The target was a DUF4180 domain-containing protein from Bacillota, with the sequence: MEIRVDQRNDSKVAVVVSEDMVIQNVQDALDLMVSVQYNEGCDKIILKKEQIVDDFFELKTKLAGEILQKYTNYQVKLAIVGEFGSYNSKSLHDFII

The starting antibody Fv, numbered sequentially along each chain, was: VH: QVQLQESGPGLVKPSETLSLTCTVSGFSAPAAPVHWVRQAPGKGLEWLGVIVGNIYENYNTPFTSRLTISVDTSKNQFSLKLSSVTAADTAVYYCARLSFSGDVHWGQGTLVTVSS VL: EIVLTQSPDFQSVTPKEKVTITCRASQSVRNGLHWYQQKPDQSPKLLIKHASKLVSGIPSRFSGSGSGTDFTLTINSLEAEDAATYYCQQSYESLYTFGQGTKLEIK

In silico complex, binder last:
């Protein structure tokens, strides 16, 4: 896994570069958050949809809610980029931004 | 470089609390995840739990009533406490950083014997 | 809980032979499966991460394959120093689990 830092408009954004799954559970998500904050000084993270386990996008698992609550509590923003057409849930659309 | 070092008493009496410390150096975040794993003599590896700073803890199911993992952020030290120990808790105890998208490091382990 | 079952439990092997160890998960762990080597009185050493990625500094005679529920660790041309116990471990779920181990001995 590699972290690329991109500086735009007085904002530091961490772009995660990995050919493997990065977040499979809450522990992975928190490890990423801590690593980015302490090692790179970034509070904004960009992931590809393919770097996060599908369970994240399934509401009944509650995985997304738990991860995003922690990110919010520590003032870290998460953007997930990719195609979400196969997840036709209203609540899934709330996580794209 | 990341280094983890377990420490604590090598002998604990039955029914008492096993208490270990893991001192970590080479990564700057007390919030970095630290895992605990044990291995009874001649047996396999058993995951005990993980702590991420003061924000998240998760424990292996058999240990939820007896195990506490904590962190002292001012000392970069992690603690394991296992209450009401028996001979079955005799094992080598490891602390480890297990980040498979990043770095994996194990401490050297410390043997704890539960005996009268 | 995801149970990992390794096969065989024990194998006595001749140097330079090919060795195959399997790990089966009770449910899909995708590629969240890792392989360790442990020698007596040592900490586990990571060999393979994410099913098939060789860790830096590990000899190329080690390889991993599989996904989902069935995984294989292969040692091509066994060396004497490869005598050890090998474990698979999954990190797909928040509750990490290990296989029971496979002990390799040299004839």
């Amino acid at each position: 896994m590699e972290i690329r830092v991109d500086q735009r408009n007085d904002s530091k954004v961490a772009v995660v570069v990995s050919e493997d799954m990065v977040i499979q559970n809450v522990q992975d998500a928190l490890d990423l958050m801590v690593s980015v904050q302490y090692n790179e000084g970034c509070d904004k993270i960009i992931l590809k949809k393919e770097q996060i386990v599908d369970d994240f996008f399934e509401l009944k698992t509650k995985l997304a809610g738990e991860i995003l609550q922690k990110y919010t509590n520590y003032q870290v923003k998460l953007a997930i980029v990719g195609e979400f057409g196969s997840y036709n849930s209203k609540s899934l659309h709330d996580f794209i931004i | 470089q990341v280094q983890l070092q377990e420490s604590g008493p090598g002998l604990v009496k039955p029914s008492e609390t096993l208490s270990l410390t893991c001192t970590v150096s080479g990564f700057s975040a007390p919030a970095a995840p630290v895992h605990w794993v044990r291995q009874a003599p001649g047996k396999g590896l058993e995951w005990l739990g993980v702590i991420v700073g003061n924000i998240y803890e998760n424990y292996n199911t058999p240990f939820t009533s007896r195990l506490t993992i904590s962190v002292d952020t001012s000392k970069n030290q992690f603690s394991l406490k296992l209450s009401s120990v028996t001979a079955a808790d005799t094992a080598v105890y490891y602390c480890a950083r297990l980040s498979f998208s990043g770095d994996v490091h194990w401490g050297q382990g410390t043997l704890v014997t539960v005996s009268s | 809980e995801i149970v990992l079952t390794q096969s065989p439990d024990f194998q006595s092997v001749t140097p330079k032979e090919k060795v195959t160890i399997t790990c089966r998960a009770s449910q899909s762990v995708r590629n969240g499966l890792h392989w360790y080597q442990q020698k007596p009185d040592q900490s586990p050493k990571l060999l393979i991460k994410h099913a098939s990625k060789l860790v830096s500094g590990i000899p190329s005679r080690f390889s991993g394959s599989g996904s989902g529920t069935d995984f294989t660790l292969t040692i091509n041309s066994l060396e004497a120093e490869d005598a050890a116990t090998y474990y698979c471990q999954q990190s797909y779920e928040s509750l990490y689990t290990f296989g029971q181990g496979t002990k390799l001995e040299i004839k």

All structures and changes in binding were computed, not measured.

The first mutant carried VH Ala31Asp in CDR-H1, where the alanine rested against target Val34. The predicted verdict on binding was favorable, and the substitution was kept. The aspartate still touched Val34, while VH Arg97 lost its salt bridge to target Asp31. These contacts did not explain the gain.

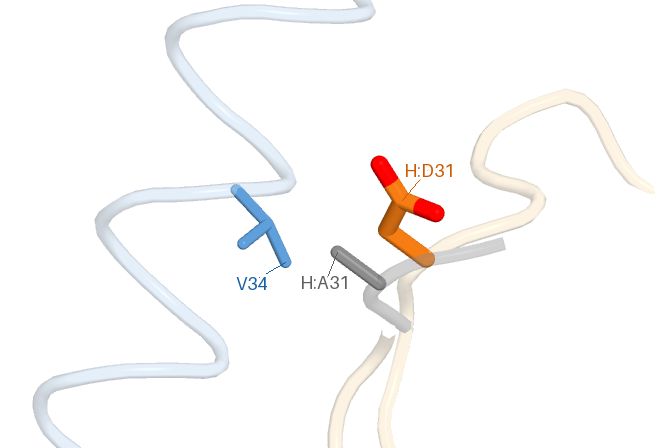
VH Ala31Asp is shown beside target Val34, with the old side chain gray, the new one orange and the target residue blue. The close-ups each come from a single predicted structure, whose polar contacts are dashed; the description keeps to bonds found in a majority of the models.

VL Gly32Ser added a side chain in CDR-L1, where the glycine only grazed target Gln24. In terms of predicted binding, this mutant was far inferior to the best design so far, and it was set aside. It could not be placed reliably on the target. The site may have lacked room for a side chain, or required a backbone shape that glycine adopts more easily.

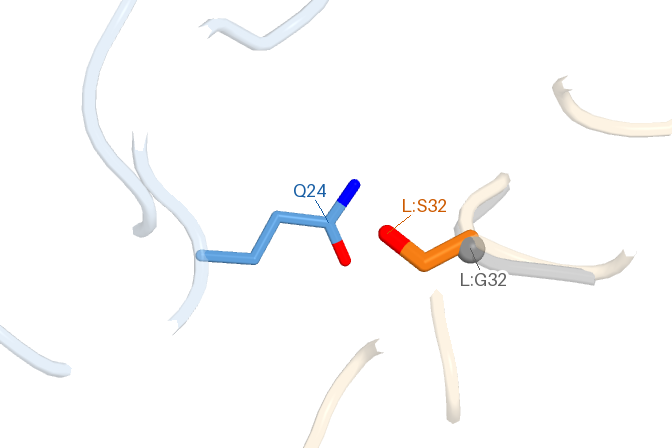
VL Gly32Ser is overlaid on the earlier design's pose, near target Gln24.

VH Tyr56Phe removed the hydroxyl from a CDR-H2 tyrosine that lay against target Val26, Gln27 and Leu30 and hydrogen-bonded to Gln27. The model suggested that affinity was much lower than before, so tyrosine stayed. No dependable complex emerged. Because phenylalanine preserves the ring, the hydroxyl probably mattered on this partly polar helix surface, though not necessarily through that hydrogen bond alone.

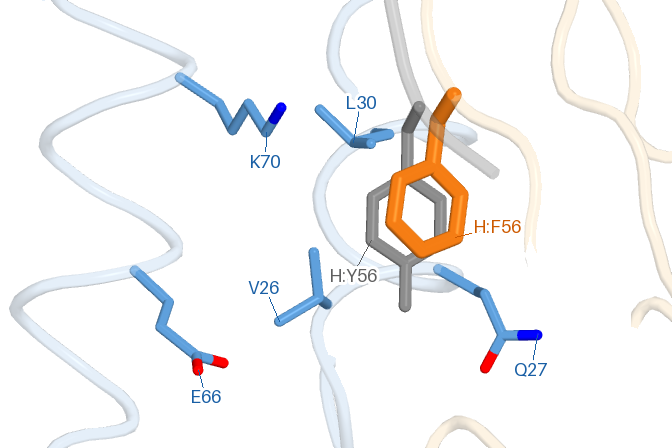
VH Tyr56Phe is shown with target Val26, Gln27, Leu30, Glu66 and Lys70.

VH Ser101Thr added a methyl group to a CDR-H3 serine that touched target Met1 and shared a backbone hydrogen bond with it. The computed effect on binding was neutral, and the substitution was not kept. Threonine retained the contact without the bond, while the backbone of VL Tyr92 gained a hydrogen bond to target Asn25. The two changes may have offset each other.

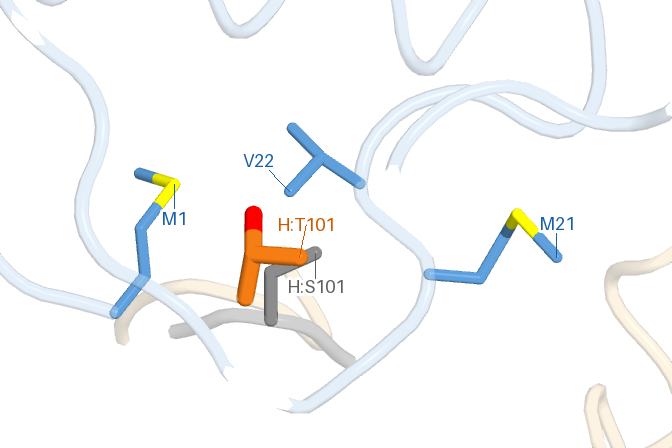
VH Ser101Thr is shown with target Met1, Met21 and Val22.

VL Lys53Asn and VL Tyr92Thr were made together. The CDR-L2 lysine had formed a salt bridge with target Asp20, and the CDR-L3 tyrosine had touched target Val53 and hydrogen-bonded to target Asp55. Under these substitutions, predicted binding was far worse, and both were discarded. The mutant's position on the target was uncertain. Losing either the positive charge or the long aromatic side chain could have been responsible.

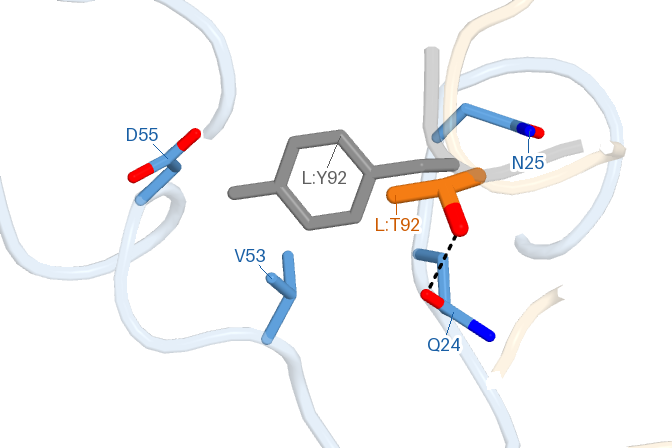
VL Tyr92Thr is shown with target Gln24, Asn25, Val53 and Asp55.

Another double mutant combined VH Ser28Pro and VH Pro30Asn in CDR-H1. Both original residues lay against target Tyr38, and the serine also made a backbone hydrogen bond to it and a hydrogen bond to target Asn39. For this pair, the model expected binding to fall sharply, and neither substitution was kept. No trustworthy arrangement was found. Adding one proline and removing another may have reshaped the loop, but their effects could not be separated here.

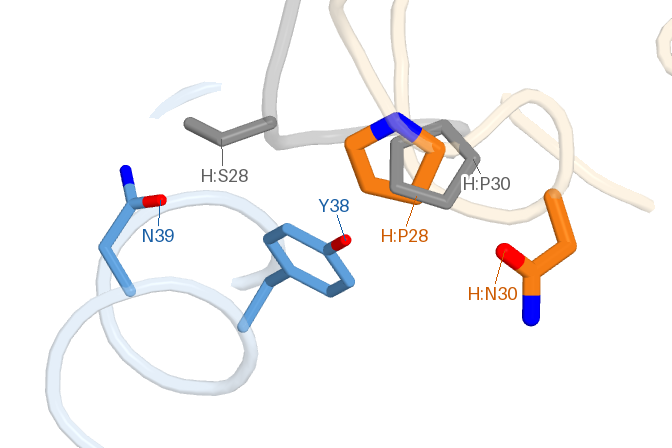
VH Ser28Pro and Pro30Asn are overlaid on the earlier design's pose, beside target Tyr38 and Asn39.

VH Pro30Asn was then made alone, replacing the ring that met target Tyr38 with a polar amide. The predicted verdict was strongly unfavorable, so proline stayed. The complex again could not be modelled with confidence. This substitution was sufficient for a large loss, perhaps because proline both stiffened the loop and offered a nonpolar face to the tyrosine.

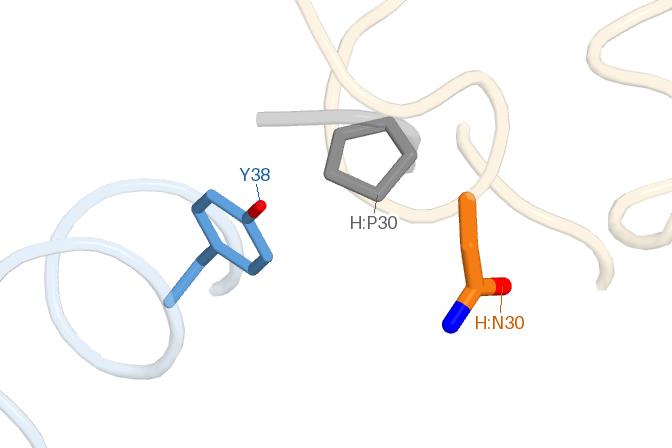
VH Pro30Asn is overlaid on the earlier design's pose, beside target Tyr38.

VL Glu93Ser shortened a CDR-L3 residue that made only glancing contact with target Asn25. In terms of modelled binding, the mutant was superior to the best design so far and took its place. Serine touched Asn25 just as lightly, so no new contact accounted for the gain. Removing a negative charge may have helped against a target surface rich in aspartates.

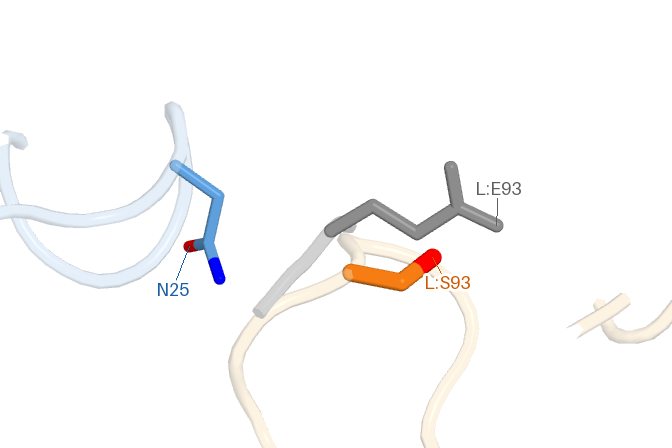
VL Glu93Ser is shown beside target Asn25.

VH Pro30Leu put a larger, more flexible hydrophobic residue where proline met target Tyr38. The model suggested that this left affinity lower than before, and it was dropped. Leucine still reached Tyr38, and VL Arg30 gained a salt bridge to target Asp55. However, VH Ala29 and VH Asp31 lost their respective contacts with target Tyr38 and Val34, and VH Ile55 lost its backbone hydrogen bond to target Lys70. Leucine was less damaging than asparagine, plausibly because it supplied nonpolar surface, although neither could constrain the backbone as proline did.

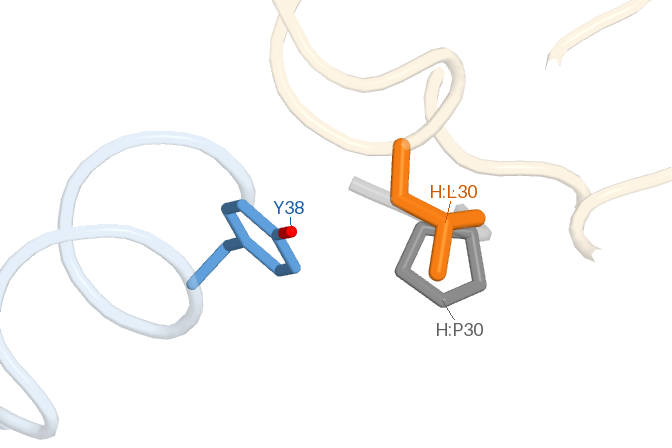
VH Pro30Leu is shown beside target Tyr38.

VH Ile55Phe was paired with VL Tyr96Thr. The CDR-H2 isoleucine had nestled against target Leu30 and Tyr74, with a backbone hydrogen bond to target Lys70, while the CDR-L3 tyrosine had brushed target Asn25, Gln27 and Asp28. The computed effect on binding was highly unfavorable, and the pair was rejected. No reliable binding geometry resulted. Phenylalanine may have crowded its site, or threonine may have left a gap, but neither was tested alone.

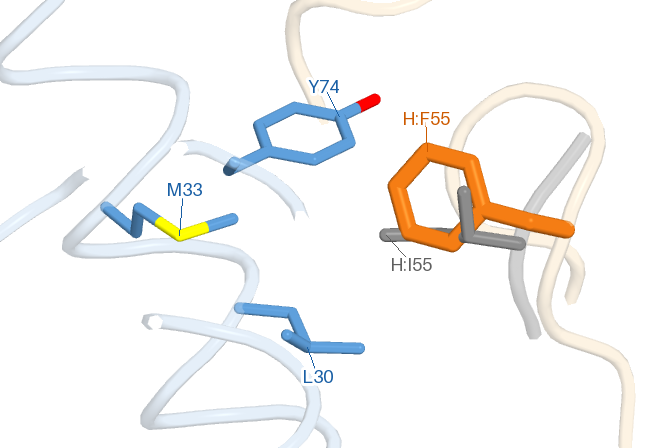
VH Ile55Phe is overlaid on the earlier design's pose, with target Leu30, Met33 and Tyr74.

VH Ser101Ala removed the hydroxyl from the serine lying against target Met1. Under this substitution, predicted binding was essentially unaffected, and the best design so far was unchanged. Alanine only skimmed Met1, while VL Arg30 gained a salt bridge to target Asp55. Together with the threonine mutant, this suggested that the position tolerated various small side chains.

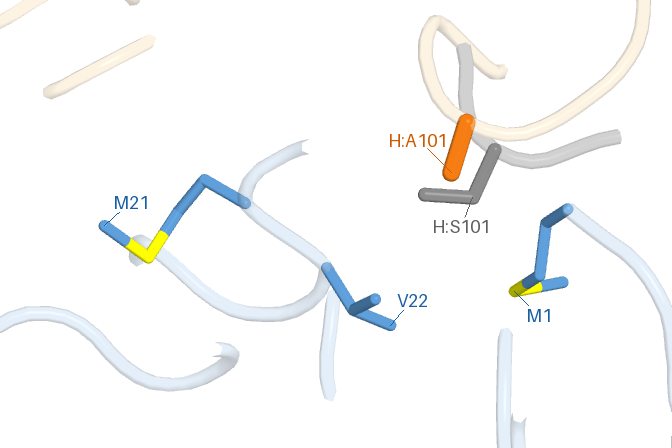
VH Ser101Ala is shown with target Met1, Met21 and Val22.

VH Leu98Arg introduced a positive charge in CDR-H3, at a leucine with no persistent target contact. For this mutant, the model expected binding to fall steeply, so leucine stayed. The complex was too uncertain for contacts to be assigned. Leucine may have supported the loop from within, a role poorly suited to a charged side chain.

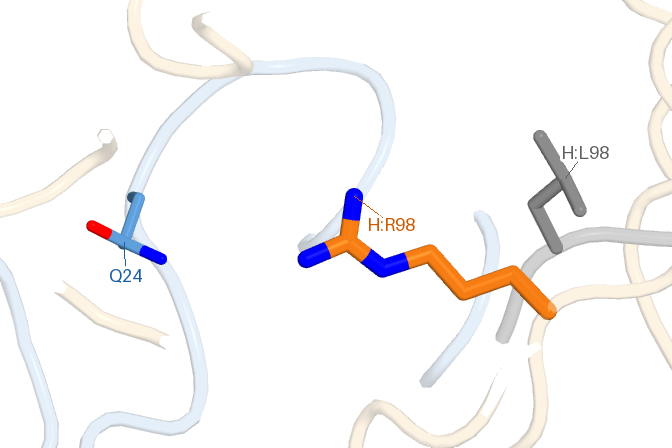
VH Leu98Arg is shown with target Gln24.

VL Arg30Val replaced a CDR-L1 arginine that lightly touched target Val53, Asp54 and Asp55. The predicted verdict on binding was neutral, and arginine was retained. Valine made no lasting contact with the target. The arginine probably contributed little in this design, as is common for charged side chains exposed to water.

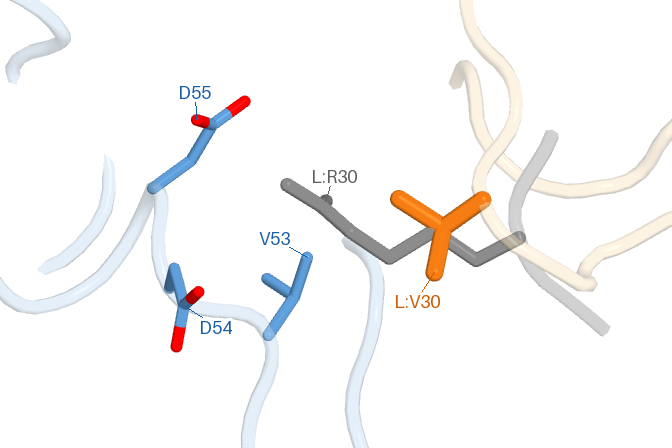
VL Arg30Val is shown with target Val53, Asp54 and Asp55.

VH Leu98Lys placed a different basic residue at the CDR-H3 leucine that lacked regular contact with the target. In terms of expected binding, the mutant was far inferior to the best design so far and was discarded. Lysine did not engage the target either. VH Phe100 gained contacts with target Met1, Ile3 and Leu32, but VH Ala29 and VH Asp31 parted from target Tyr38 and Val34, and VH Ile55 lost its bond to target Lys70. As with arginine, a charge here may have disturbed the packing that positioned the loops.

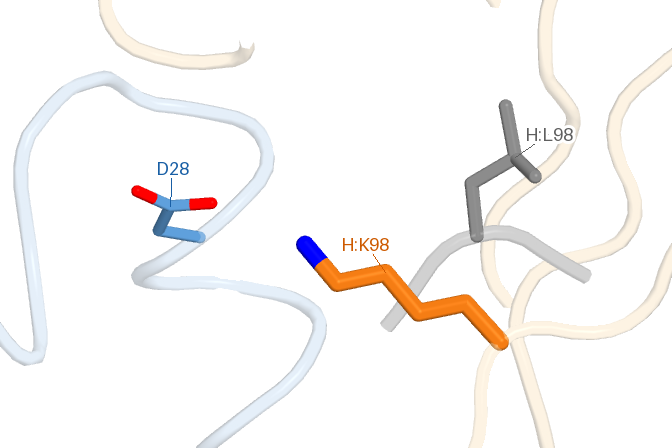
VH Leu98Lys is shown with target Asp28.

VH Pro33Ala was combined with VH Ser101Ala. The CDR-H1 proline had rested on target Asp31, and the serine on target Met1. The model suggested that affinity was higher than before, and both substitutions were carried forward. VH Ala33 kept its contact and added a backbone hydrogen bond to target Asp31, while VH Ala101 bonded backbone to backbone with target Met1 and touched target Val22. Elsewhere, VH Ser28 gained a hydrogen bond to target Asn39, VH Ile55 a contact with target Val34, and VL Arg30 a salt bridge to target Asp55. Hydrogen bonds from VH Ile55 to target Lys70 and from VH Ser99 to target Asp31 disappeared. Since Ser101Ala alone had been neutral, the gain probably depended on Pro33Ala, which supplied the backbone NH that proline lacks, though the two may have cooperated.

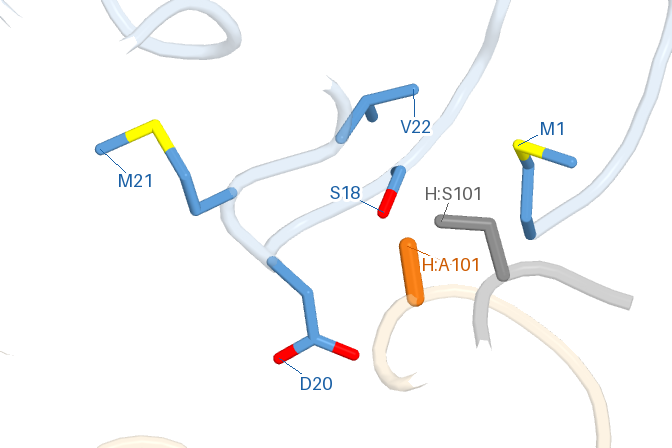
VH Ser101Ala is shown with target Met1, Ser18, Asp20, Met21 and Val22.

VH Asp31Ala restored the starting residue where the aspartate lay against target Val34. The computed effect on binding was favorable, and the substitution was kept. The alanine now met target Tyr38, as did VH Ser28, although hydrogen bonds from VH Ser28 to target Asn39 and from VH Tyr56 to target Gln27 were lost. The opposite substitution had helped earlier, so the preference here apparently depended on the surrounding sequence, perhaps on nearby VH residue 33.

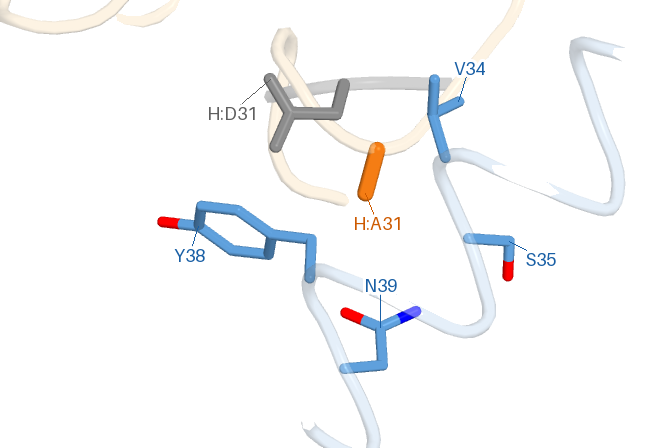
VH Asp31Ala is shown with target Val34, Ser35, Tyr38 and Asn39.

The best design overall differed from the start by VH Pro33Ala, VH Ser101Ala and VL Glu93Ser. It had a confidently modelled interface and far better predicted binding than the start. Its sequence was: VH: QVQLQESGPGLVKPSETLSLTCTVSGFSAPAAAVHWVRQAPGKGLEWLGVIVGNIYENYNTPFTSRLTISVDTSKNQFSLKLSSVTAADTAVYYCARLSFAGDVHWGQGTLVTVSS VL: EIVLTQSPDFQSVTPKEKVTITCRASQSVRNGLHWYQQKPDQSPKLLIKHASKLVSGIPSRFSGSGSGTDFTLTINSLEAEDAATYYCQQSYSSLYTFGQGTKLEIK

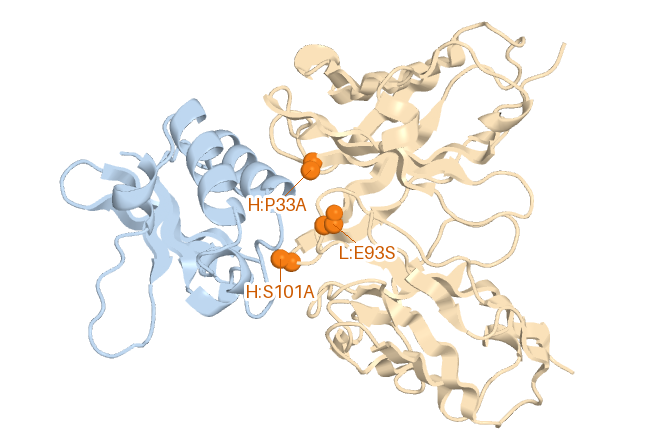
The final complex is shown with the target pale blue, the binder pale orange and the side chains that differ from the start as orange spheres.

Against the target's helices, the predictions favored compact nonpolar residues, with VH Pro30 and Ala31 on target Tyr38, and VH Val52 and Ile55 on the patch formed by target Leu30, Val34 and Tyr74. Target Gln27 was met by VH Val50, Tyr56 and Asn58 and by VL Ser94, with tyrosine much preferred to phenylalanine at VH 56. Target Asp31 was best served by the positive charge of VH Arg97 and an available backbone NH at VH 33. Elsewhere, the favored design set VL Lys49 and Lys53 against target Asp20, VL Tyr92 against target Asp55, a small residue at VH 101 beside target Met1, and serine in place of glutamate at VL 93.

The predictions disfavored replacing VH Pro30, enlarging VL Gly32 or putting a positive charge at VH Leu98, as well as the paired changes at VL 53 and 92 and at VH 55 and VL 96. VL Gly32 and VH Leu98 made little or no contact with the target, suggesting that residues which shape the loops deserve as much care as those which form the interface.